# Reading the interface between a minibinder and a LURP-one-related protein

The target, a LURP-one-related family protein from Bacteroidota (possibly one domain of it): MAAYKVTASGKRDFQLVADELVLGTLQYTEWFSFKAVITLADGSTFQIAPRGAWGTTIEVKAHDTVVLNFRMNWGGNILIKSRIHRKAFIFKQKSLFKNTYILQDKDGQEMLTIQPDFKWSNINHDYSLSATAEFDAFDNHALLLLTTVHCANYYMSIVTGMTVIAATA

The 82-residue starting minibinder: NRLRFSDLSEAEAIGFYALFGNGNTPKHKRAFDLLDAGDEDAAIPLFLEDLAEWMATIDNPPEDDEDDMWEDMREAEKQFRQ

Folding the sequences together gives this model.
């Protein structure tokens, strides 16, 4: 199992680190949206933004080319389709009793564990990630790591938004 | 006490935008116009309609035929629908 750390700083900026090397960052470009930019250590950048009128499908683009997309279902699971890896993954909560998330493949094999670390703010979680050797062998696995951090941020915000609506009804 | 939009914390506002801030429909725009005018009682039903439509799309996801050429993605889609 390979270990990664994600540290949150400022206003919704996230840095991915392994073995004291910075592998990339995730930065939200608007204060009240989930539009974001992933920047990898080689300088490559990827834009995260919703598609369509309802924004139910979220696209990750290198320039104008969609390299990943994802969407959430009613149960809060997220299907991630990667054109780079020619694979899809399911992001979901692992346990009802712990705030732990996993990334699994089509056969249900866990490939990545994502653990938020509570901090001063609900929007600035640190993360600890644990990856299998199979996951670490992927080209561009840093992109997928930061995409899953975004998925965790997005899921927790959706849950908060649902709570807001319930409180106003 | 019912939560008012004017009293939302930073995290609650971001959560609200995760649900509603990406829409581009005329109903969506009208709901935000009503909220900006302070008419929350008129805005809330429109936001609830938008939410119901969004959830119906998630409950019955359209078949994604553009990039499901790869077998792995088709198998994952089956698992996801389960």
């Amino acid at each position: 199992m390979a270990a990664y750390k994600v540290t949150a700083s400022g206003k919704r900026d996230f840095q991915l680190v392994a073995d004291e090397l910075v592998l990339g960052t995730l930065q939200y470009t608007e204060w009240f949206s989930f539009k974001a930019v992933i920047t990898l250590a080689d300088g490559s950048t990827f834009q995260i933004a919703p598609r369509g009128a309802w924004g139910t499908t979220i696209e990750v683009k290198a320039h104008d080319t969609v390299v990943l997309n994802f969407r959430m279902n009613w149960g809060g699971n997220i299907l991630i389709k990667s054109r780079i890896h020619r694979k899809a993954f399911i992001f979901k909560q692992k346990s009802l009793f712990k705030n732990t998330y996993i990334l699994q493949d089509k056969d249900g094999q866990e490939m990545l564990t994502i653990q938020p670390d509570f901090k001063w703010s609900n929007i600035n979680h640190d993360y600890s990630l644990s990856a299998t050797a199979e996951f670490d062998a992927f080209d561009n696995h840093a992109l997928l790591l930061l995409t899953t951090v975004h998925c965790a941020n997005y899921y927790m915000s959706i849950v908060t938004g649902m709570t807001v609506i319930a409180a106003t009804a | 006490n019912r939560l008012r939009f004017s009293d939302l914390s930073e995290a609650e506002a971001i959560g609200f935008y995760a649900l509603f801030g990406n829409g581009n429909t005329p109903k969506h725009k009208r709901a935000f116009d009503l909220l900006d005018a302070g008419d929350e009682d008129a805005a809330i039903p429109l936001f609830l309609e938008d939410l119901a439509e969004w959830m119906a799309t998630i409950d019955n996801p359209p078949e994604d035929d553009e990039d499901d050429m790869w077998e792995d993605m088709r198998e994952a889609e089956k698992q996801f629908r389960q």

Binder helix 1 lies against a hydrophobic surface that includes target Phe32, Phe34, Ile158 and Val164. Helix 3 meets target Trp54, Thr56 and Trp74. An acidic loop and helix 4 then face a basic region around target Arg71, Lys81, Arg83 and Lys87.

Every structure and outcome here comes from computation, with no assay behind it. Mutations are always in the binder, and target residues are labelled as such. Each mutant is built on and compared with the current lead, initially the starting design.

## The aromatic patches and basic strands

Ile14→Arg, Trp54→Phe and Trp70→Ser together are predicted to stabilize the complex. Arg14 keeps isoleucine's packing against target Phe32 and Phe34 and adds a hydrogen bond to target Asn124, while Phe54 loses touch with target Ile158. Ser70 and nearby Asp68 gain hydrogen bonds to target Arg86, perhaps because the loop settles closer without the bulky indole. The credit is shared, and all three mutations carry forward.

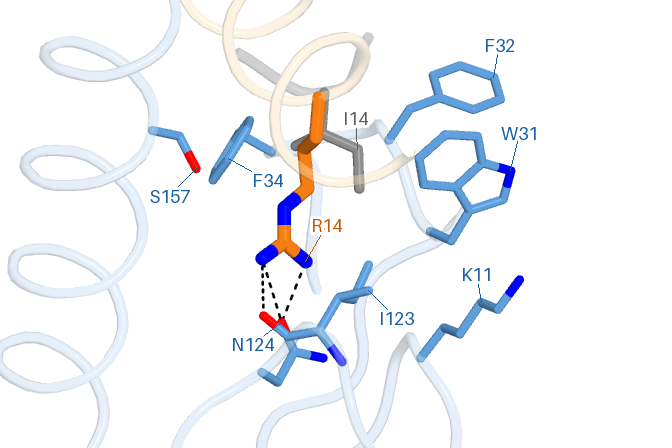
Ile14→Arg, old side chain in gray and new in orange, with target residues including Phe32, Phe34 and Asn124 in blue. In every panel, a dashed line is a polar contact in that particular model; the discussion ignores those that don't recur across predictions.

Asn24→Asp with Ile58→Leu leaves predicted affinity about level, so neither is kept. Loop residue 24 binds target Ala53 backbone to backbone, which either side chain allows. Leu58 only grazes target Met72 and Asn73, whereas isoleucine rests against target Asn73 and Trp74.

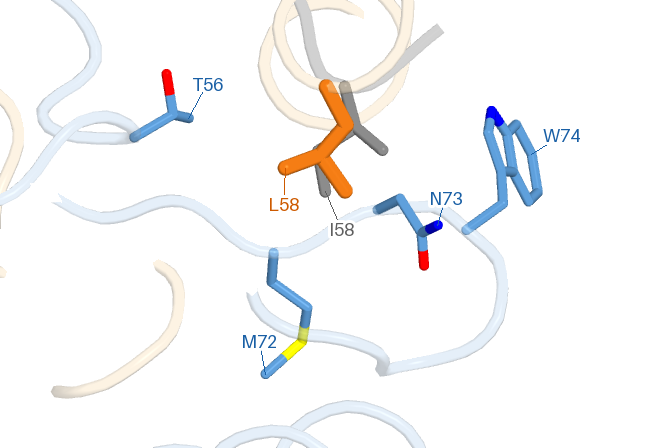
Ile58→Leu beside target Thr56, Met72, Asn73 and Trp74.

The mutant Glu12→Thr, Glu53→Trp, Glu77→Phe comes out far behind in the prediction. No reliable bound arrangement emerges, so only the old contacts can be read. Glu12 touches target Val164, Glu53 touches target Trp54, and Glu77 in helix 4 forms salt bridges with target Arg71 and Lys81. Losing that charge pairing is a plausible cause, though it is not isolated.

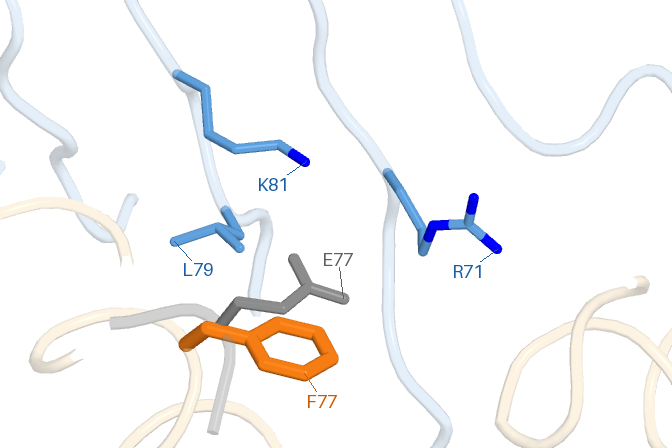
Glu77→Phe with target Arg71, Leu79 and Lys81.

## Helix 3 and the target's Trp54 loop

On its own, Phe54→Trp makes no appreciable difference to predicted affinity. Both rings reach target Thr56 from helix 3, and the larger indole also touches the target's own Trp54. The current lead keeps phenylalanine.

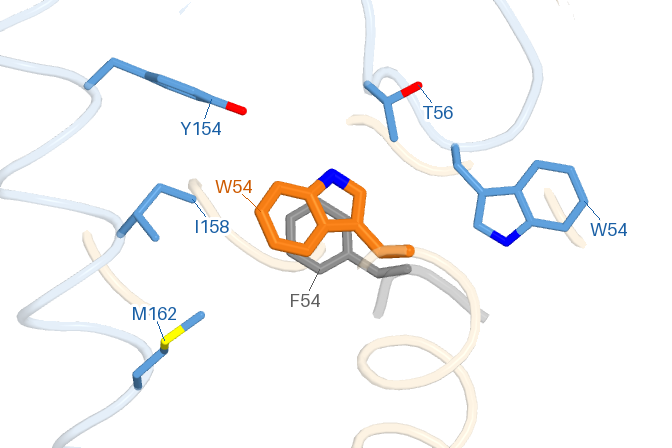
Binder Phe54→Trp near target Trp54, Thr56, Ile158 and Met162.

Predicted affinity is higher with Asp50→Leu, which joins the current lead. Aspartate sits against target Trp54, yet leucine makes no consistent target contact in this model, so direct packing does not explain the gain. Leucine favors helices and removes a charge beside an aromatic ring, either of which may help. Elsewhere, Asn22 gains a hydrogen bond to the backbone of target Ser33.

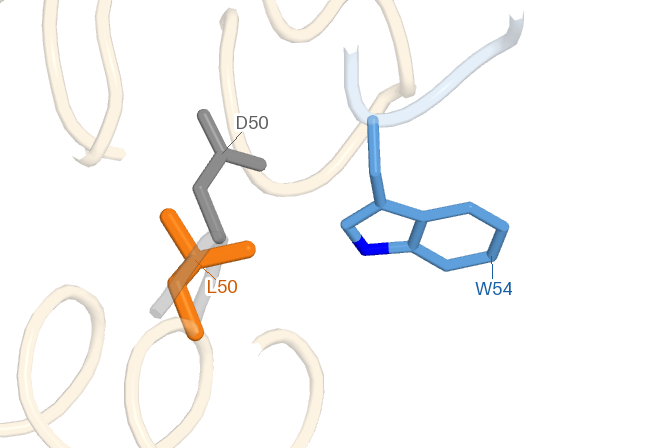
Asp50→Leu next to target Trp54.

Glu53→Asp is roughly neutral in the prediction and is not retained. The shorter side chain keeps its charge and sits more firmly against target Trp54, which glutamate only brushes in the current lead.

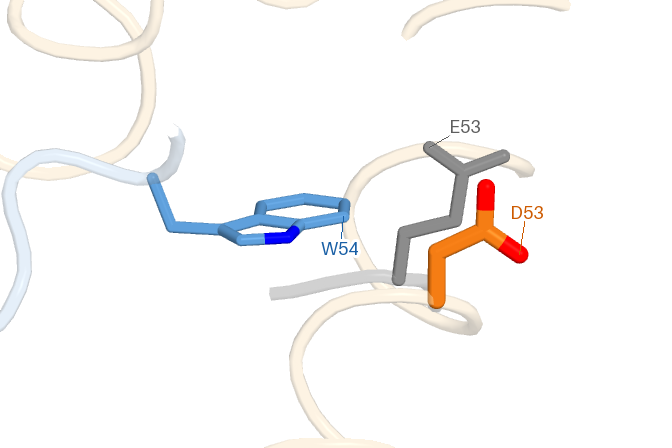
Glu53→Asp alongside target Trp54.

Pairing Phe54→Trp with Pro61→Asp puts the mutant ahead in the prediction, and both carry forward. Binder Trp54 keeps target Met162 and exchanges target Thr56 for target Asn73 and Trp74. Where Pro61 leans on target Arg71, Asp61 hydrogen-bonds to the target backbone at Trp54, Thr56 and Thr57, and to the target Thr56 side chain. A carboxylate suits exposed backbone amides and hydroxyls. Since tryptophan alone is neutral in an earlier background, Asp61 is the likelier contributor, although the two may cooperate.

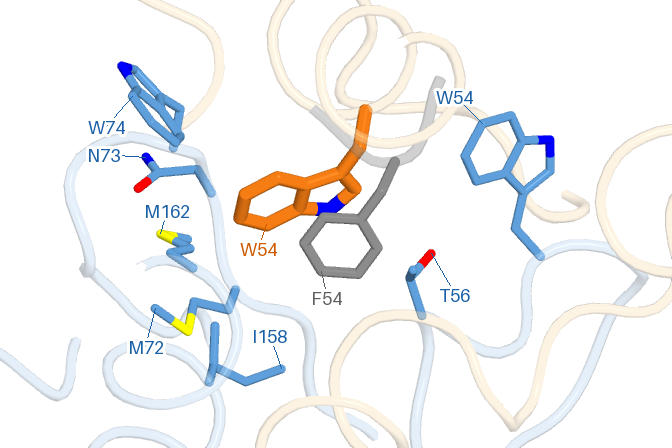
Binder Phe54→Trp among target Thr56, Asn73, Trp74 and Met162.

## Helix 1 and the acidic stretch

Leu3→Arg, Arg14→Ala and Asp61→Pro are together predicted to destabilize the complex. Residue 3 keeps its backbone bond to target Ala167. Ala14, however, loses arginine's reach to target Phe34 and its hydrogen bond to the target Trp31 backbone. Proline cannot reproduce aspartate's bonds around target Thr56, so positions 14 and 61 are both suspects.

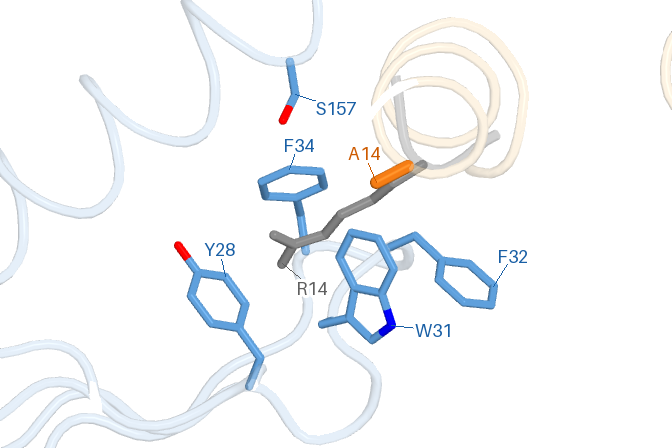
Arg14→Ala facing target Trp31, Phe32 and Phe34.

Predicted affinity is much lower for Phe16→Gln, Asp64→Asn and Asp68→Glu. Gln16 gives up helix 1 packing against target Val164. Neutral Asn64 touches target Arg71 but loses the salt bridge to target Lys81, and Glu68 lets go of target Arg83 and Arg86. Even conservative substitutions can accompany substantial contact changes, though the lost aromatic ring may matter as much.

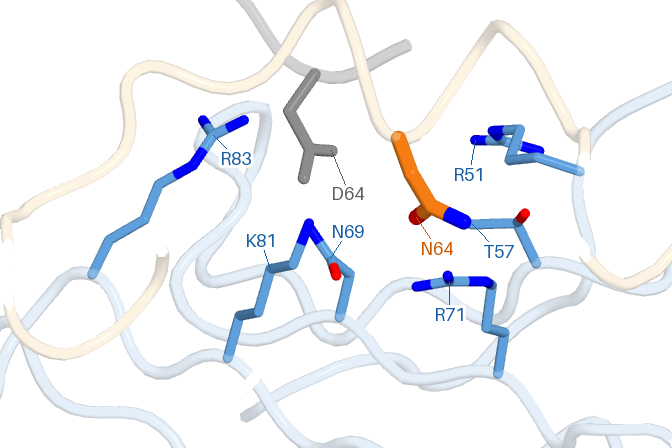
Asp64→Asn near target Asn69, Arg71 and Lys81.

The combination Ala13→Glu, Arg14→Gly and Phe80→Gln falls behind in the prediction. Glu13 gains packing against target Phe32, but Gly14 abandons most contact with that aromatic patch and may loosen helix 1. In helix 4, Gln80 bonds to the target Arg71 backbone while losing phenylalanine's contacts with target Asn77 and Ile78. The additions apparently do not cover the losses.

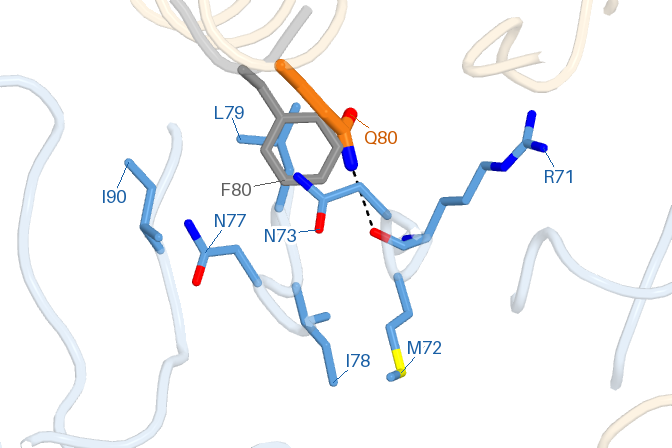
Phe80→Gln against target Arg71, Asn73, Asn77, Ile78 and Leu79.

His28→Lys, Asp64→Glu and Glu75→Gln are predicted to destabilize the complex severely. Lys28 in helix 2 scarcely reaches target Trp54, where histidine packs, and Gln75 loses the salt bridge to target Lys106. Glu64 drops a hydrogen bond to target Asn69 but pairs with target Arg51, Arg71 and Lys81. Extra salt bridges at one position do not guarantee a better overall prediction.

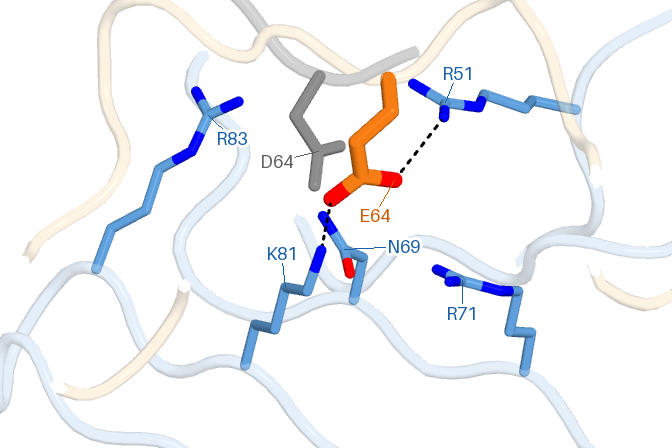
Asp64→Glu amid target Arg51, Asn69, Arg71 and Lys81.

With Tyr17→Arg and Met69→Tyr, predicted affinity is lower. Arg17 still meets target Phe32, though it may suit that ring less well than tyrosine does. In the loop, Tyr69 trades methionine's packing against target Lys81 for a backbone hydrogen bond to target Arg86. Arg14 and Asn22 also lose their bonds to target Trp31 and Ser33, suggesting that helix 1 shifts.

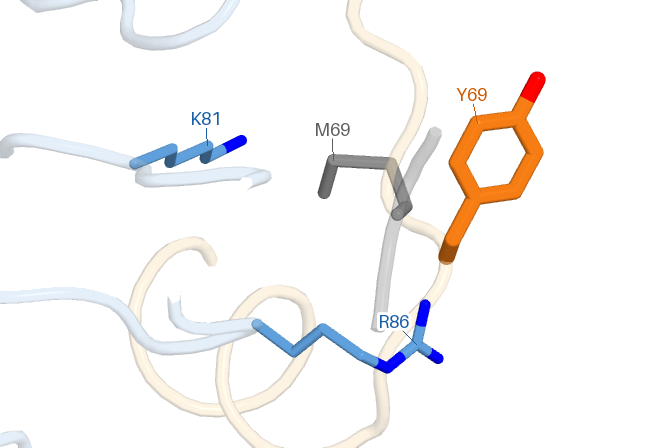
Met69→Tyr with target Lys81 and Arg86.

## The loop after helix 3

Asn60→Lys, Asp61→Pro and Met69→Glu come out behind the current lead in the prediction. Glu69 gains a salt bridge to target Lys81 as Asp64 loses its own. Residues 60 and 61 leave the target's Trp54 loop and merely skim target Arg71. Removing the Asp61 hydrogen bonds is again a likely cost.

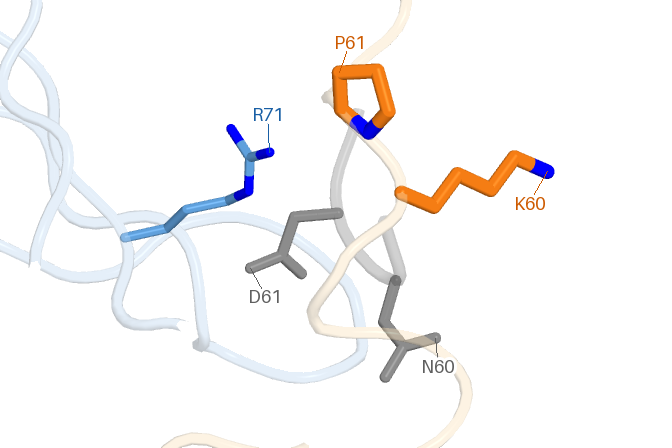
Asp61→Pro and Asn60→Lys near target Arg71, with the old binder superimposed on the new pose.

Thr57→Asp, Ile58→Phe and Asn60→Lys raise predicted affinity, making this mutant the current lead. Phe58 lies against target Arg71 and Asn73, which isoleucine hardly reaches, and an aromatic face can suit arginine's flat, charged group. Lys60 keeps asparagine's contact with target Trp54, while residue 57 has no consistent partner before or after. Glu63 also takes over target Asn69 and Lys81 from Asp64, so the benefit may involve the whole loop.

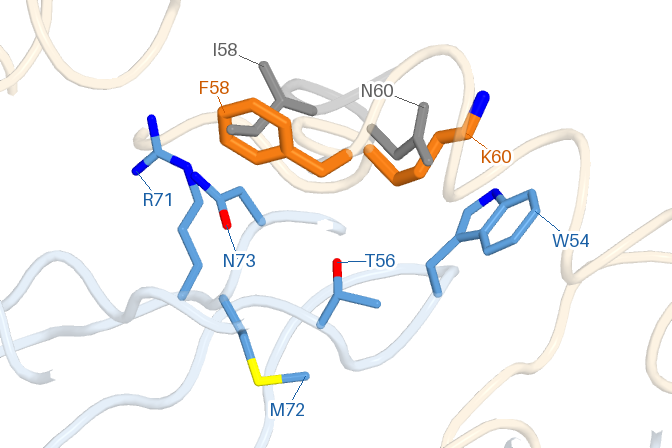
Ile58→Phe and Asn60→Lys beside target Trp54, Arg71 and Asn73.

## Around helices 1 and 4

Arg14→Ile plus Asn22→Met lowers predicted affinity sharply. Ile14 still covers target Trp31, Phe32 and Phe34, and Met22, just beyond helix 1, touches target Phe34 and Pro50. Neither side chain can replace the hydrogen bonds to the target backbone at Trp31 and Ser33, which may hold the helix in register. Binder Trp54 also loses target Asn73 and Trp74.

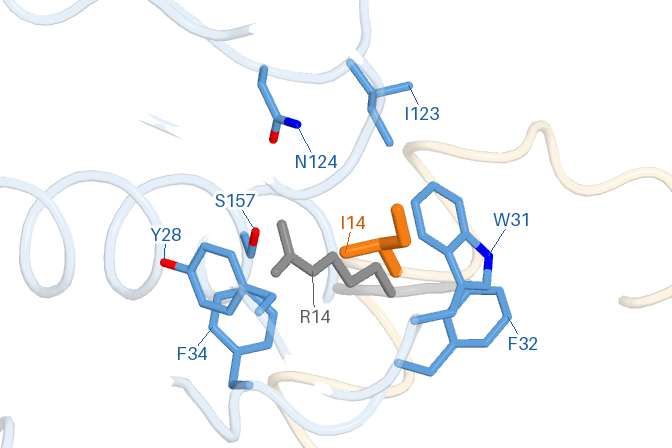
Arg14→Ile among target Trp31, Phe32, Phe34 and Ile123.

Ala11→Gln with Asp72→Leu is predicted to destabilize the complex. Gln11 reaches target Trp31, whereas alanine only brushes target Thr160. Leu72 forfeits aspartate's salt bridge to target Lys87 and its hydrogen bond to the target Ala88 backbone, and Ser70 loses target Arg86. A hydrophobic side chain probably fits this basic edge poorly.

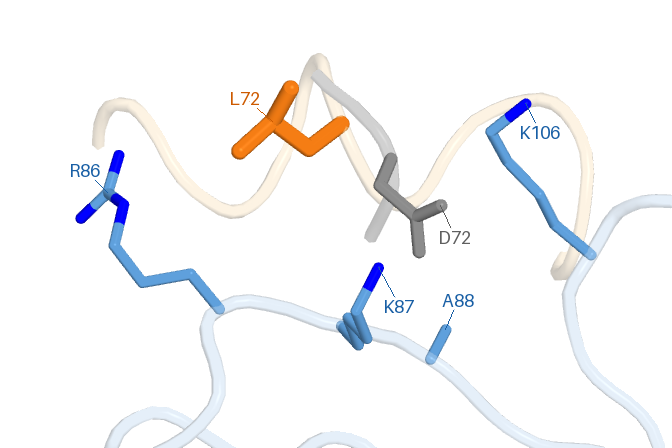
Asp72→Leu near target Arg86, Lys87, Ala88 and Lys106.

## The whole interface

The best design overall carries Ile14→Arg, Asp50→Leu, Thr57→Asp, Ile58→Phe, Asn60→Lys, Pro61→Asp and Trp70→Ser, with tryptophan back at position 54. It comes out far ahead of the start in the prediction, and its interface is confidently modelled.

Its sequence: NRLRFSDLSEAEARGFYALFGNGNTPKHKRAFDLLDAGDEDAAIPLFLELLAEWMADFDKDPEDDEDDMSEDMREAEKQFRQ

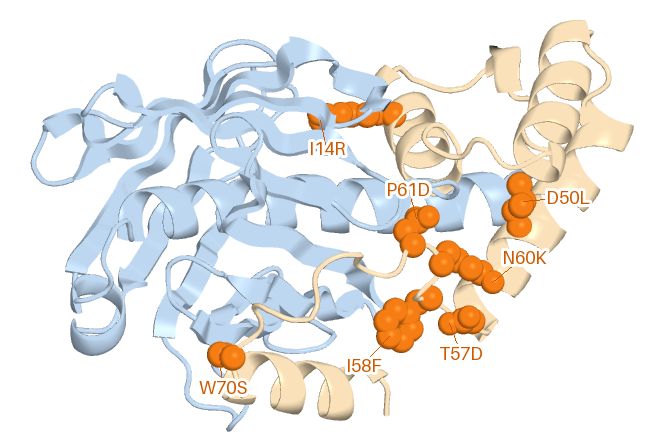
The final complex, with the target pale blue, the binder pale orange and side chains that differ from the start as orange spheres.

The predictions favor hydrophobic packing held in place by hydrogen bonds to the target backbone. Binder Phe16, Leu19 and Phe20 cover the target helix from Ile158 to Ile165, and aromatic side chains at binder positions 17, 54, 58 and 80 extend the packing. Position 14 appears to want a long side chain that both packs and donates a hydrogen bond, position 22 a small amide, and position 61 a short carboxylate facing the target's Thr56 loop. Leucine is favored over aspartate at 50, the only gain isolated by a single mutation.

Toward the target's basic region, the favored design presents acids at 63, 64, 72, 75 and 77, with a small polar residue at 70. The predictions argue against neutralizing this face, shrinking Arg14, placing proline at 61, or exchanging backbone-binding side chains for hydrophobic ones. Each of those cautions is inferred from mutations made in combination.